Researcher: The target is a DUF736 family protein with this sequence: MATIGTFTSTESGFTGSIRTLALNVKARIVRVETPSDKGPHFRIYAGSVELGAAWQKRSSESDRDYLSVKLDDPSFPAPIYATLAEVDGEEGLQLIWSRPNRD

The starting binder is an antibody Fv: VH: QVQLVESGPEMRKPGESLKISCKTSGYKFAKHPYAWVRQLPGKGLQWMGIIIPRESEIRYHPSVQGHVTMSTDSSLTTAYLQWSSLKASDTGIYYCARDLQQDSDDWYFASWGQGTLVTVSS VL: DIQLTQSPDSLAVSLGERATINCKSSQSLFNIYDNVNDLAWYQHKSGQPPKLLFFWADVRASGVSDRFSGSGSGTDFTLTIDNLQAEDVALYYCQHYDGWSANFGQGTKLEIK

Computed backbone of the complex, before any changes:
């Protein structure tokens, strides 16, 4: 697991930064006002570029809301999946990446 | 939630020294840039400078360079602004501020102290 | 060394009408590395600290009414207040940073006519 970004709440969602070896951008996570069935609850932008999407979920273990984040761009070899959540001892929200299990 | 609590109002005569403080909440003090912004009588907001504790970096606006000193104490999570010799023209309200993000790239200030009134007169 | 010039210096607007405040920078504020405009707006009411309204030119800060909007890019930026309320009487400032300093515009005084 690695923290690859930090975010703060805004009126329209969240703003922050995403930092990996290949990605170093300021990002906006913007609430979709009327999401379609199964569509994302949020869209993620770096400037004018749509970088990804997110879905609001609730953890039964922590009883807290979090975002399931998918980042995808033609320049990526594969999509990046991460969780945006509060972490005890940290200010704001952390974007946490884990290497997915195979299968 | 970050709170910035400034020291109380100060009255001084020209030539006296003064150190005012900005106590912050939270244990991530050293990761954030802290700014001082003043409003002199009849004037707008003026950025005085910024200090980045982790980087030991201080940047002053030219109009206050050499006149004020900014510092921090990470063990007290406190930023300071001080004068060795006050002028009557230093009379004004002094705000400390912290940026919105948890890094030093962006200097737009979401969190503000309540302001410290400094009065310098004979 | 980037300068911000606001216009007008002051304006009076009737309750319920629209107020428009402009900010012009001497150089482009578009940050090509981050793909954002490095411009913020603040409201400063007498007896209170400044309040952040917008950053990255058009991103509304938490707790800011949807009657406010920020727009523009490059060198020309606008703060718009729709359906003006008495509580909106304040000084308004644009602000940018350039990695060396964080400069404010001269301010715009908004009053109710």
């Amino acid at each position: 697991m690695a923290t690859i970004g930090t975010f703060t709440s805004t009126e329209s969602g969240f703003t922050g930064s995403i930092r990996t070896l290949a990605l170093n951008v300021k990002a906006r996570i913007v609430r979709v006002e009327t999401p379609s069935d199964k569509g994302p609850h949020f869209r993620i932008y770096a400037g004018s570029v749509e970088l990804g999407a997110a879905w609001q979920k609730r953890s039964s273990e922590s009883d807290r809301d979090y975002l399931s984040v998918k980042l995808d761009d033609p320049s990526f070899p594969a999509p990046i999946y991460a969780t945006l959540a509060e972490v005890d001892g940290e200010e704001g929200l952390q974007l946490i990446w884990s290497r997915p299990n195979r299968d | 939630q970050v709170q910035l609590v400034e020291s109380g109002p100060e009255m001084r005569k020209p030539g006296e020294s003064l150190k005012i403080s900005c106590k912050t909440s939270g244990y991530k003090f050293a990761k954030h840039p802290y700014a001082w912004v003043r409003q002199l009588p009849g004037k707008g907001l003026q950025w005085m400078g910024i200090i980045i504790p982790r980087e030991s970096e201080i940047r002053y606006h030219p109009s206050v360079q050499g006149h004020v000193t900014m510092s921090t104490d990470s063990s007290l999570t406190t930023a300071y602004l001080q004068w060795s010799s006050l002028k009557a023209s230093d009379t004004g309200i002094y705000y400390c501020a912290r940026d919105l993000q948890q890094d030093s790239d962006d200097w737009y200030f979401a969190s503000w102290g309540q302001g410290t009134l400094v009065t310098v007169s004979s | 060394d980037i300068q911000l010039t606001q216009s007008p210096d002051s304006l009076a607007v009737s309750l319920g009408e629209r107020a428009t405040i402009n900010c012009k920078s001497s150089q482009s504020l578009f940050n090509i590395y981050d793909n954002v405009n490095d411009l913020a707006w603040y409201q400063h009411k007498s007896g209170q600290p400044p309040k952040l309204l917008f950053f990255w030119a058009d991103v509304r800060a938490s707790g800011v009414s949807d009657r406010f909007s920020g727009s523009g890019s490059g060198t020309d930026f606008t703060l718009t207040i729709d359906n003006l309320q008495a509580e909106d009487v304040a000084l308004y400032y644009c602000q940018h940073y350039d990695g060396w300093s964080a400069n404010f515009g001269q301010g715009t005084k908004l009053e109710i006519k």

How does it sit on the target?

Modeller: The structures and binding effects described here may be plausible, but all are computed, not measured. Numbering runs sequentially along each chain, not by an antibody scheme.

Heavy K28 and R98 form salt bridges with E90 and E91 in an acidic target loop. In CDR-H3, heavy L100 and Q101 meet the target's strand residues T8 and T15, while heavy D106 pairs with target K26. Light F55 and W56 together cover target T10, T15, K26 and R28, and light R60 and G63 reach target E11.

Researcher: What does heavy Y27N do?

Modeller: This CDR-H1 tyrosine rests against target G89. The swap is predicted to diminish binding, so the starting design remains the running best. The variant has no reliable pose, but a small amide may support the loop less well than an aromatic ring.

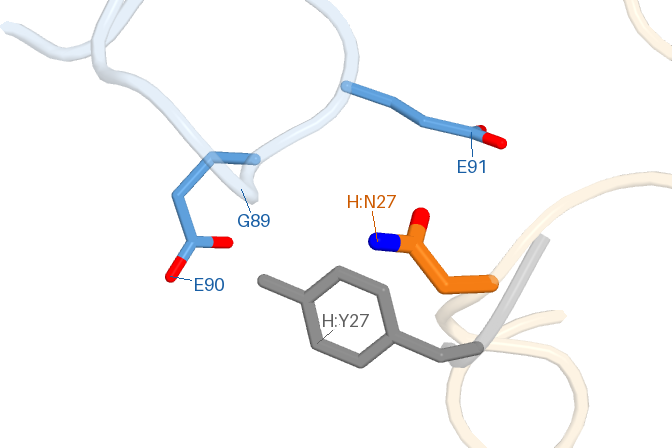
Heavy Y27N near target G89, E90 and E91, with the old side chain gray, the new one orange and target residues blue. Throughout, dashed lines are the polar contacts of just the one model drawn; some don't hold up in repeat predictions, and the text doesn't count them.

Researcher: And heavy D103E?

Modeller: Heavy D103, in CDR-H3, only grazes target R19. Predicted affinity falls with glutamate, and aspartate stays. The swap keeps the charge and adds a methylene, but with the new placement uncertain, contacts cannot explain the loss.

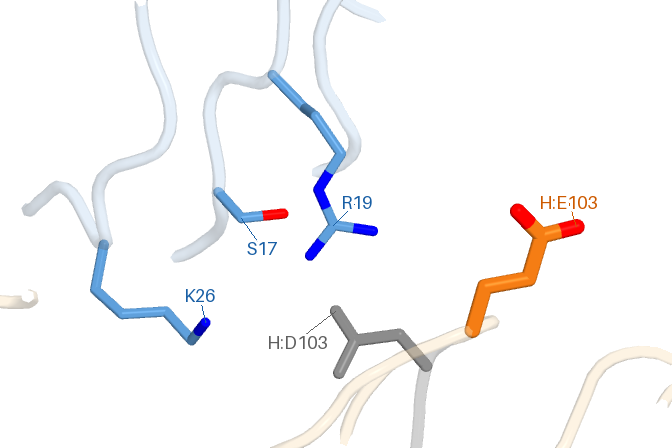
Heavy D103E with target S17, R19 and K26.

Researcher: How does heavy L100K fare?

Modeller: The leucine lies against target T8. Predicted affinity is about unchanged, and the swap is not kept. Lysine hardly reaches T8, heavy H-bonding from Q101 to target T15 disappears, and light F55 leaves target T10. Lysine's long hydrocarbon stem may stand in for leucine well enough to make those losses tolerable.

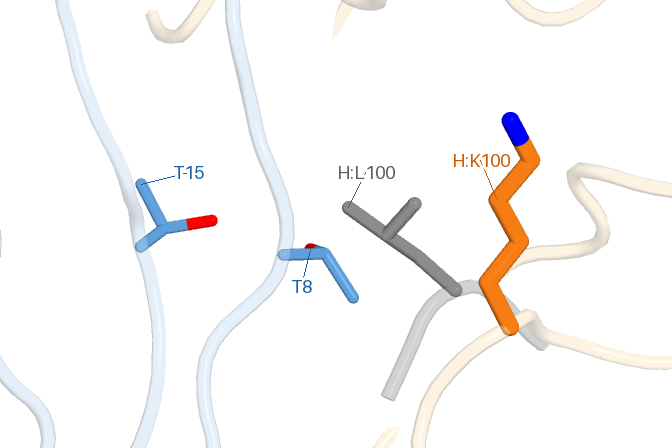
Heavy L100K with target T8 and T15.

Researcher: What about light D58E?

Modeller: This CDR-L2 aspartate makes a salt bridge with target R28. The variant scores below the running best and is dropped. Its geometry is unresolved, though the unchanged charge suggests that the longer side chain fits less well.

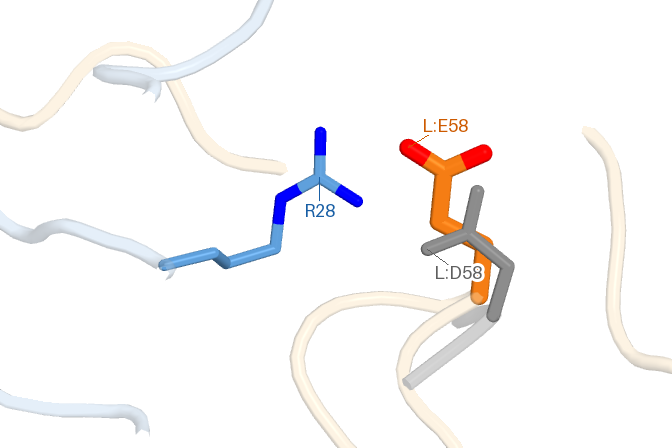
Light D58E beside target R28.

Researcher: And light A61V, in the same loop?

Modeller: The alanine has only glancing contact with target E11. Valine makes a poorer predicted binder, so alanine stays. There is no dependable structure to inspect; a branched side chain might disturb this turn, whose neighbouring residues hold E11.

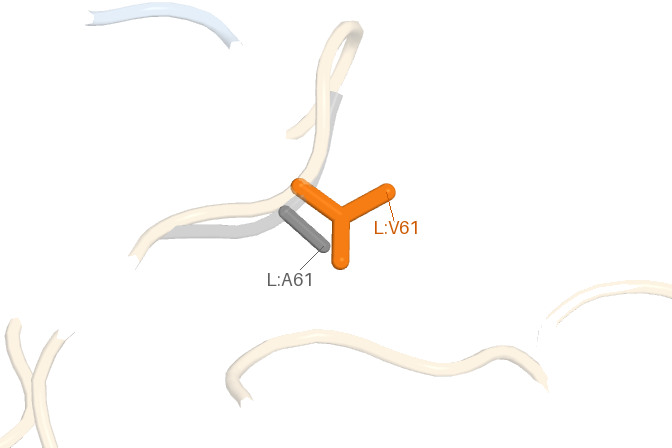
Light A61V, with no target residue close enough to be drawn.

Researcher: What happens with light V59N?

Modeller: Light V59, also in CDR-L2, leans on target R28. Predicted affinity is lower, and valine is retained. Asparagine cannot be placed with confidence, but a polar amide may be a poor substitute for a compact nonpolar surface.

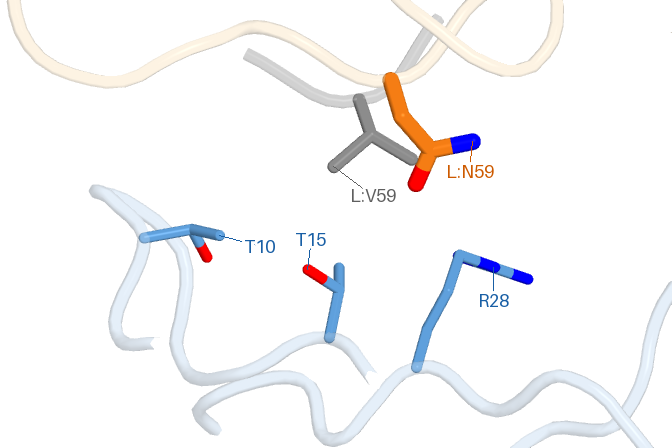
Light V59N among target T10, T15 and R28.

Researcher: What does light N35R do?

Modeller: This CDR-L1 asparagine just brushes target G47. The swap is predicted to boost binding and joins the running best. Arginine settles against G47, and light V59 gains contact with target T10. No new salt bridge appears, so the benefit probably comes from reach more than charge.

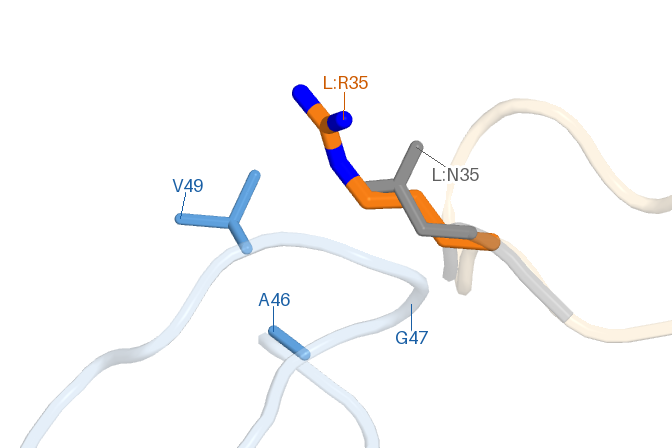
Light N35R near target A46, G47 and V49.

Researcher: On that background, what about heavy Q101H?

Modeller: Here the glutamine hydrogen-bonds to target T8 and the backbone of target T15. Predicted affinity rises, and histidine is carried forward. It both hydrogen-bonds to T15 and lies against it. A flat polar ring plausibly suits threonine, which offers a hydroxyl for bonding and a methyl for packing.

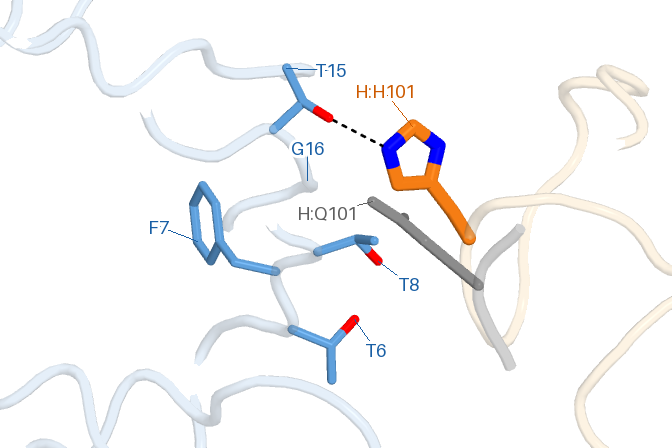
Heavy Q101H with target T6, T8, T15 and G16.

Researcher: And light V59L?

Modeller: The valine now sits against target T10. This variant scores far below the running best and is discarded. Leucine contacts target R28 instead, and light R60 loses its backbone hydrogen bond with target E11, although heavy D105 gains a salt bridge to target R19. The extra bulk may displace CDR-L2. Together with the asparagine result, this suggests that both valine's shape and its nonpolar character matter.

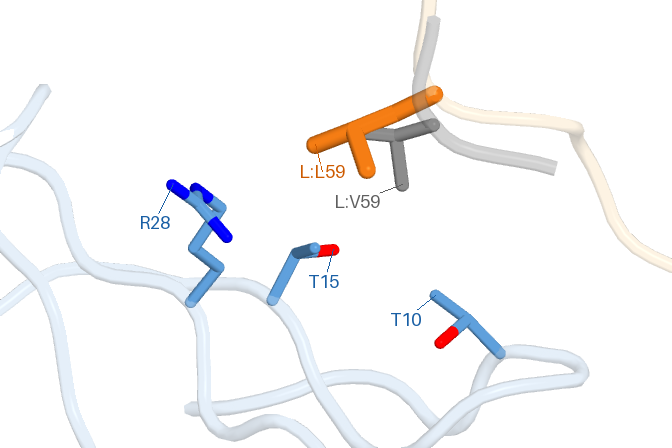
Light V59L among target T10, T15 and R28.

Researcher: How does heavy K28S + H32Y compare?

Modeller: In CDR-H1, heavy K28 forms a salt bridge with target E90, while heavy H32 skims target E91. The pair gives a better predicted binder and becomes the running best. Serine hydrogen-bonds to E90 and, through its backbone, to E91. The tyrosine still only skims E91, and light S62 gains a hydrogen bond to the backbone of target S9. Close hydrogen bonding may suit the acidic loop better than a flexible lysine does, but neither swap can take the credit alone.

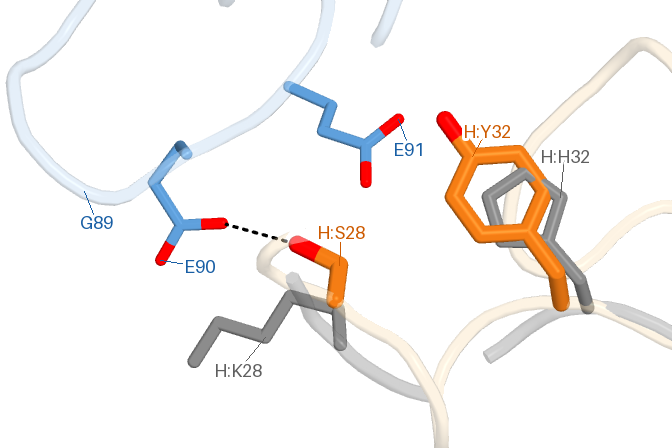
Heavy K28S + H32Y beside target G89, E90 and E91.

Researcher: What about light F55V + S62G?

Modeller: Light F55, a framework residue, covers target T10 and T15, and light S62 has that bond to target S9. Predicted affinity falls, so neither swap is kept. Valine makes no consistent target contact, and glycine only grazes target T10 and E11. Light W56 shifts from target R28 to A27, and heavy Y27 stops packing against target E91. Losing the ring, losing the hydroxyl or loosening the backbone could each contribute.

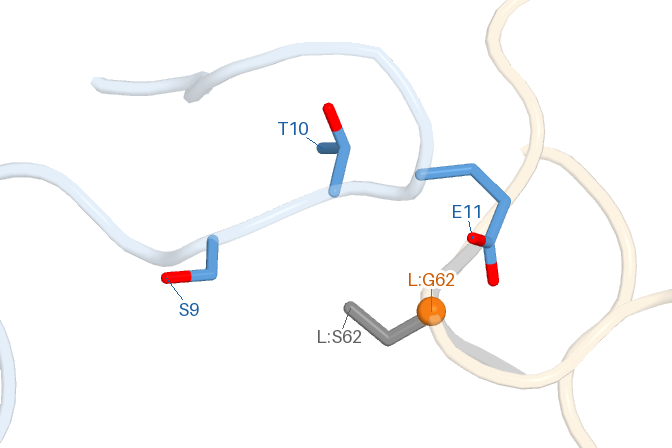
Light S62G with target S9, T10 and E11.

Researcher: And heavy Y32F?

Modeller: The tyrosine is at the edge of contact with target E91. The variant scores about level with the running best, which keeps tyrosine. Phenylalanine packs against E91, but heavy Y27 loses both its packing and its backbone hydrogen bond there. These changes may cancel, and the hydroxyl seems dispensable.

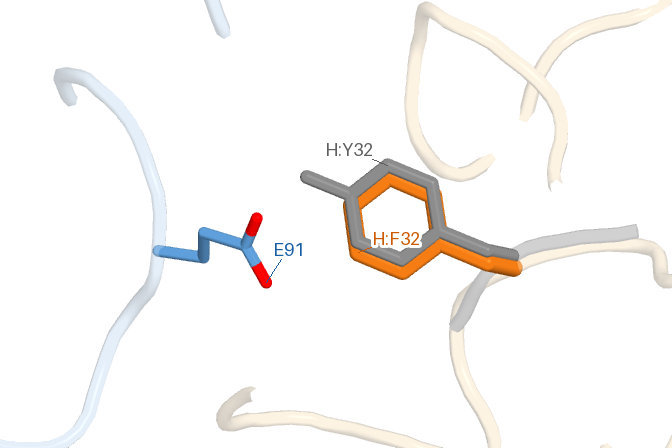
Heavy Y32F beside target E91.

Researcher: What does light D34R do?

Modeller: This CDR-L1 aspartate lies against target K26 and forms a salt bridge with it. Reversing the charge is predicted to diminish binding, and aspartate stays. Arginine keeps the packing and adds a backbone hydrogen bond to K26, but brings like charges together. Light V36 also meets K26, and heavy D105 pairs with target R19, while heavy L100 leaves target T8 and light F55 and V59 leave target T10. Repulsion and lost packing probably outweigh the gains.

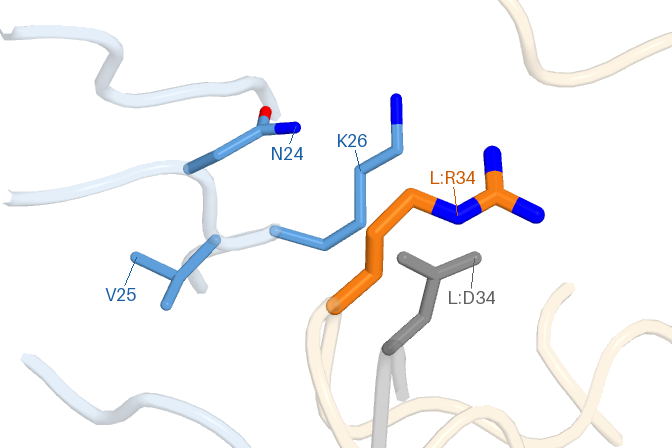
Light D34R with target N24, V25 and K26.

Researcher: How about heavy L100S?

Modeller: The leucine now packs against target T8 and hydrogen-bonds to it through its backbone. Predicted affinity falls sharply, so leucine remains. Serine scarcely meets T8, heavy H101 loses its hold on target T15, and light F55 parts from target T10. Lysine is tolerated despite similar losses, so contacts alone do not explain the gap. A long side chain may supply bulk that supports CDR-H3.

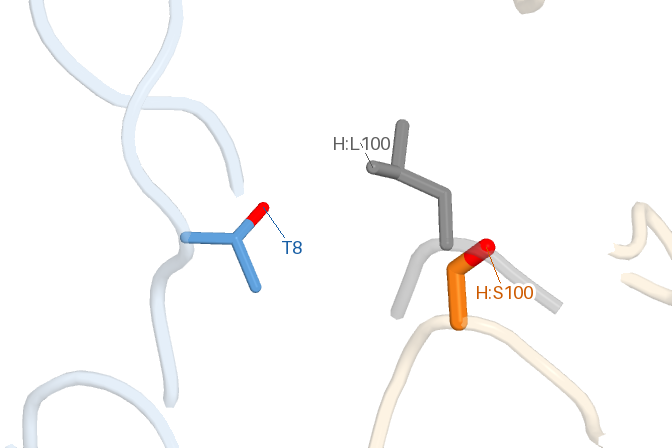
Heavy L100S beside target T8.

Researcher: And light F55Y?

Modeller: The phenylalanine spans target T10 and T15. Tyrosine makes a much poorer predicted binder and is rejected. It touches T15 and hydrogen-bonds to it, but no longer covers T10. Light R60 and S62 also lose their bonds to the target backbone at E11 and S9. Accommodating the hydroxyl may shift the neighbouring CDR-L2, costing more than the new bond returns.

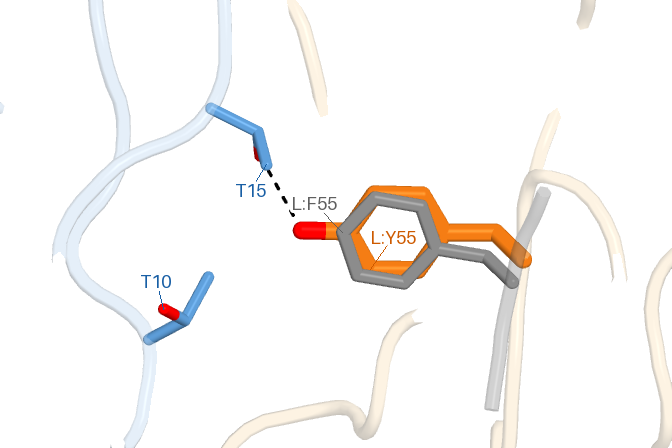
Light F55Y with target T10 and T15.

Researcher: What happens with heavy G26S?

Modeller: This CDR-H1 glycine makes marginal contact with target E91. Predicted affinity is higher, and the variant becomes the running best. Serine hydrogen-bonds to E91. Heavy S28 gains packing on E91 and a bond to its backbone, and heavy Y32 closes against it, while heavy Y27 leaves target G89. The small hydroxyl side chain seems to help the loop gather around the glutamate.

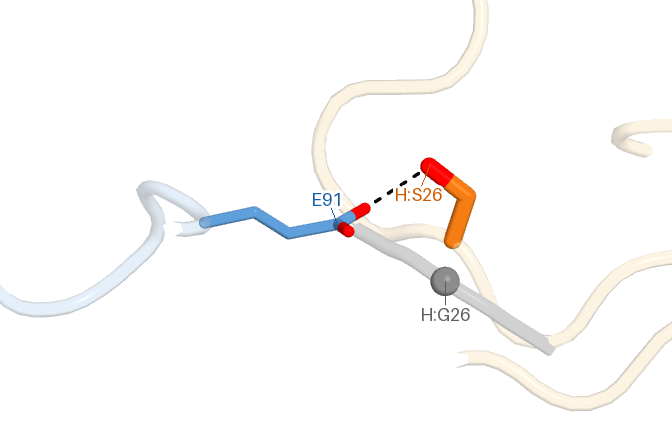
Heavy G26S beside target E91.

Researcher: And heavy Y27F + light V36I?

Modeller: Heavy Y27 bonds through its backbone to target E91, and light V36, in CDR-L1, brushes target K26. Predicted binding is essentially the same, and the pair is not adopted. Both new residues repeat the old contacts. That fits a bond that needs no tyrosine hydroxyl and, given the asparagine result, a ring that may help shape CDR-H1.

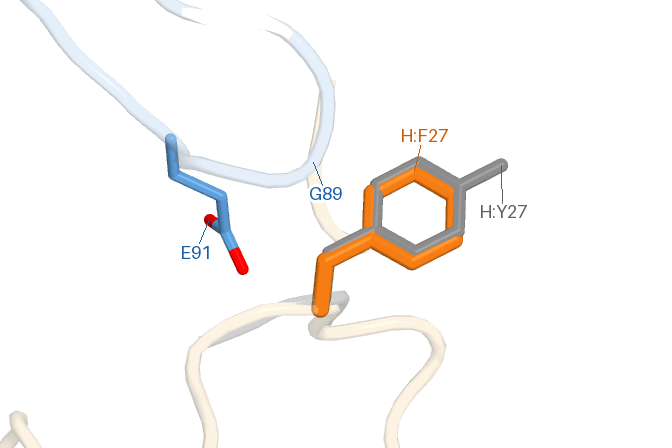
Heavy Y27F near target G89 and E91.

Researcher: Which design comes out best overall?

Modeller: It carries heavy G26S + K28S + H32Y + Q101H and light N35R. It scores far above the starting design, with a confidently predicted interface. Its sequence is: VH: QVQLVESGPEMRKPGESLKISCKTSSYSFAKYPYAWVRQLPGKGLQWMGIIIPRESEIRYHPSVQGHVTMSTDSSLTTAYLQWSSLKASDTGIYYCARDLHQDSDDWYFASWGQGTLVTVSS VL: DIQLTQSPDSLAVSLGERATINCKSSQSLFNIYDRVNDLAWYQHKSGQPPKLLFFWADVRASGVSDRFSGSGSGTDFTLTIDNLQAEDVALYYCQHYDGWSANFGQGTKLEIK

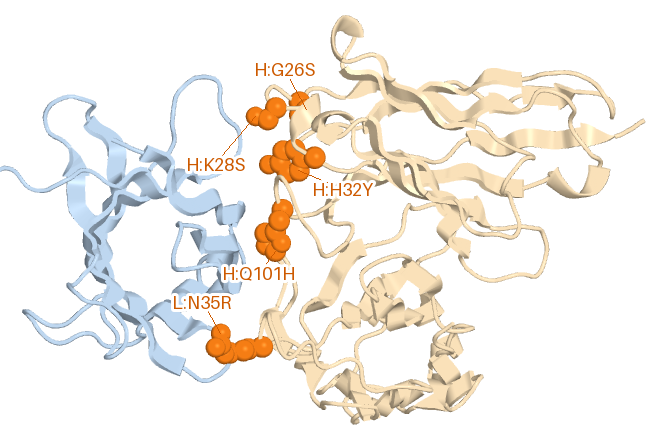
The whole final complex, with the target pale blue, the binder pale orange and side chains that differ from the start as orange spheres.

Researcher: So what does this target want from a binder?

Modeller: At the target's acidic loop, the predictions favor small hydrogen-bonding residues backed by positive charges. Heavy S26, S28, Y32 and the backbone of heavy Y27 surround target E91, while heavy R98 pairs with it and heavy K31 pairs with target E90. Either tyrosine or phenylalanine appears acceptable at heavy 27 and 32.

Across target T8, T10 and T15, they favor closely fitted packing: a long side chain at heavy 100, histidine at heavy 101, phenylalanine at light 55 and valine at light 59, alongside light W56. That fit seems to let light R60, S62 and G63 hydrogen-bond along target S9 and E11. Target K26 is met by acids at light 34 and heavy 105 and 106, and arginine at light 35 supplies the reach to target A46.

The predictions argue against a positive charge at light 34, small polar residues at heavy 27 or 100, a ring hydroxyl at light 55, and a larger or polar residue at light 59. Even modest enlargements at heavy 103, light 58 and light 61 lower predicted affinity. A new hydrogen bond or salt bridge is a poor trade in these models when the packing around target T10 is lost with it.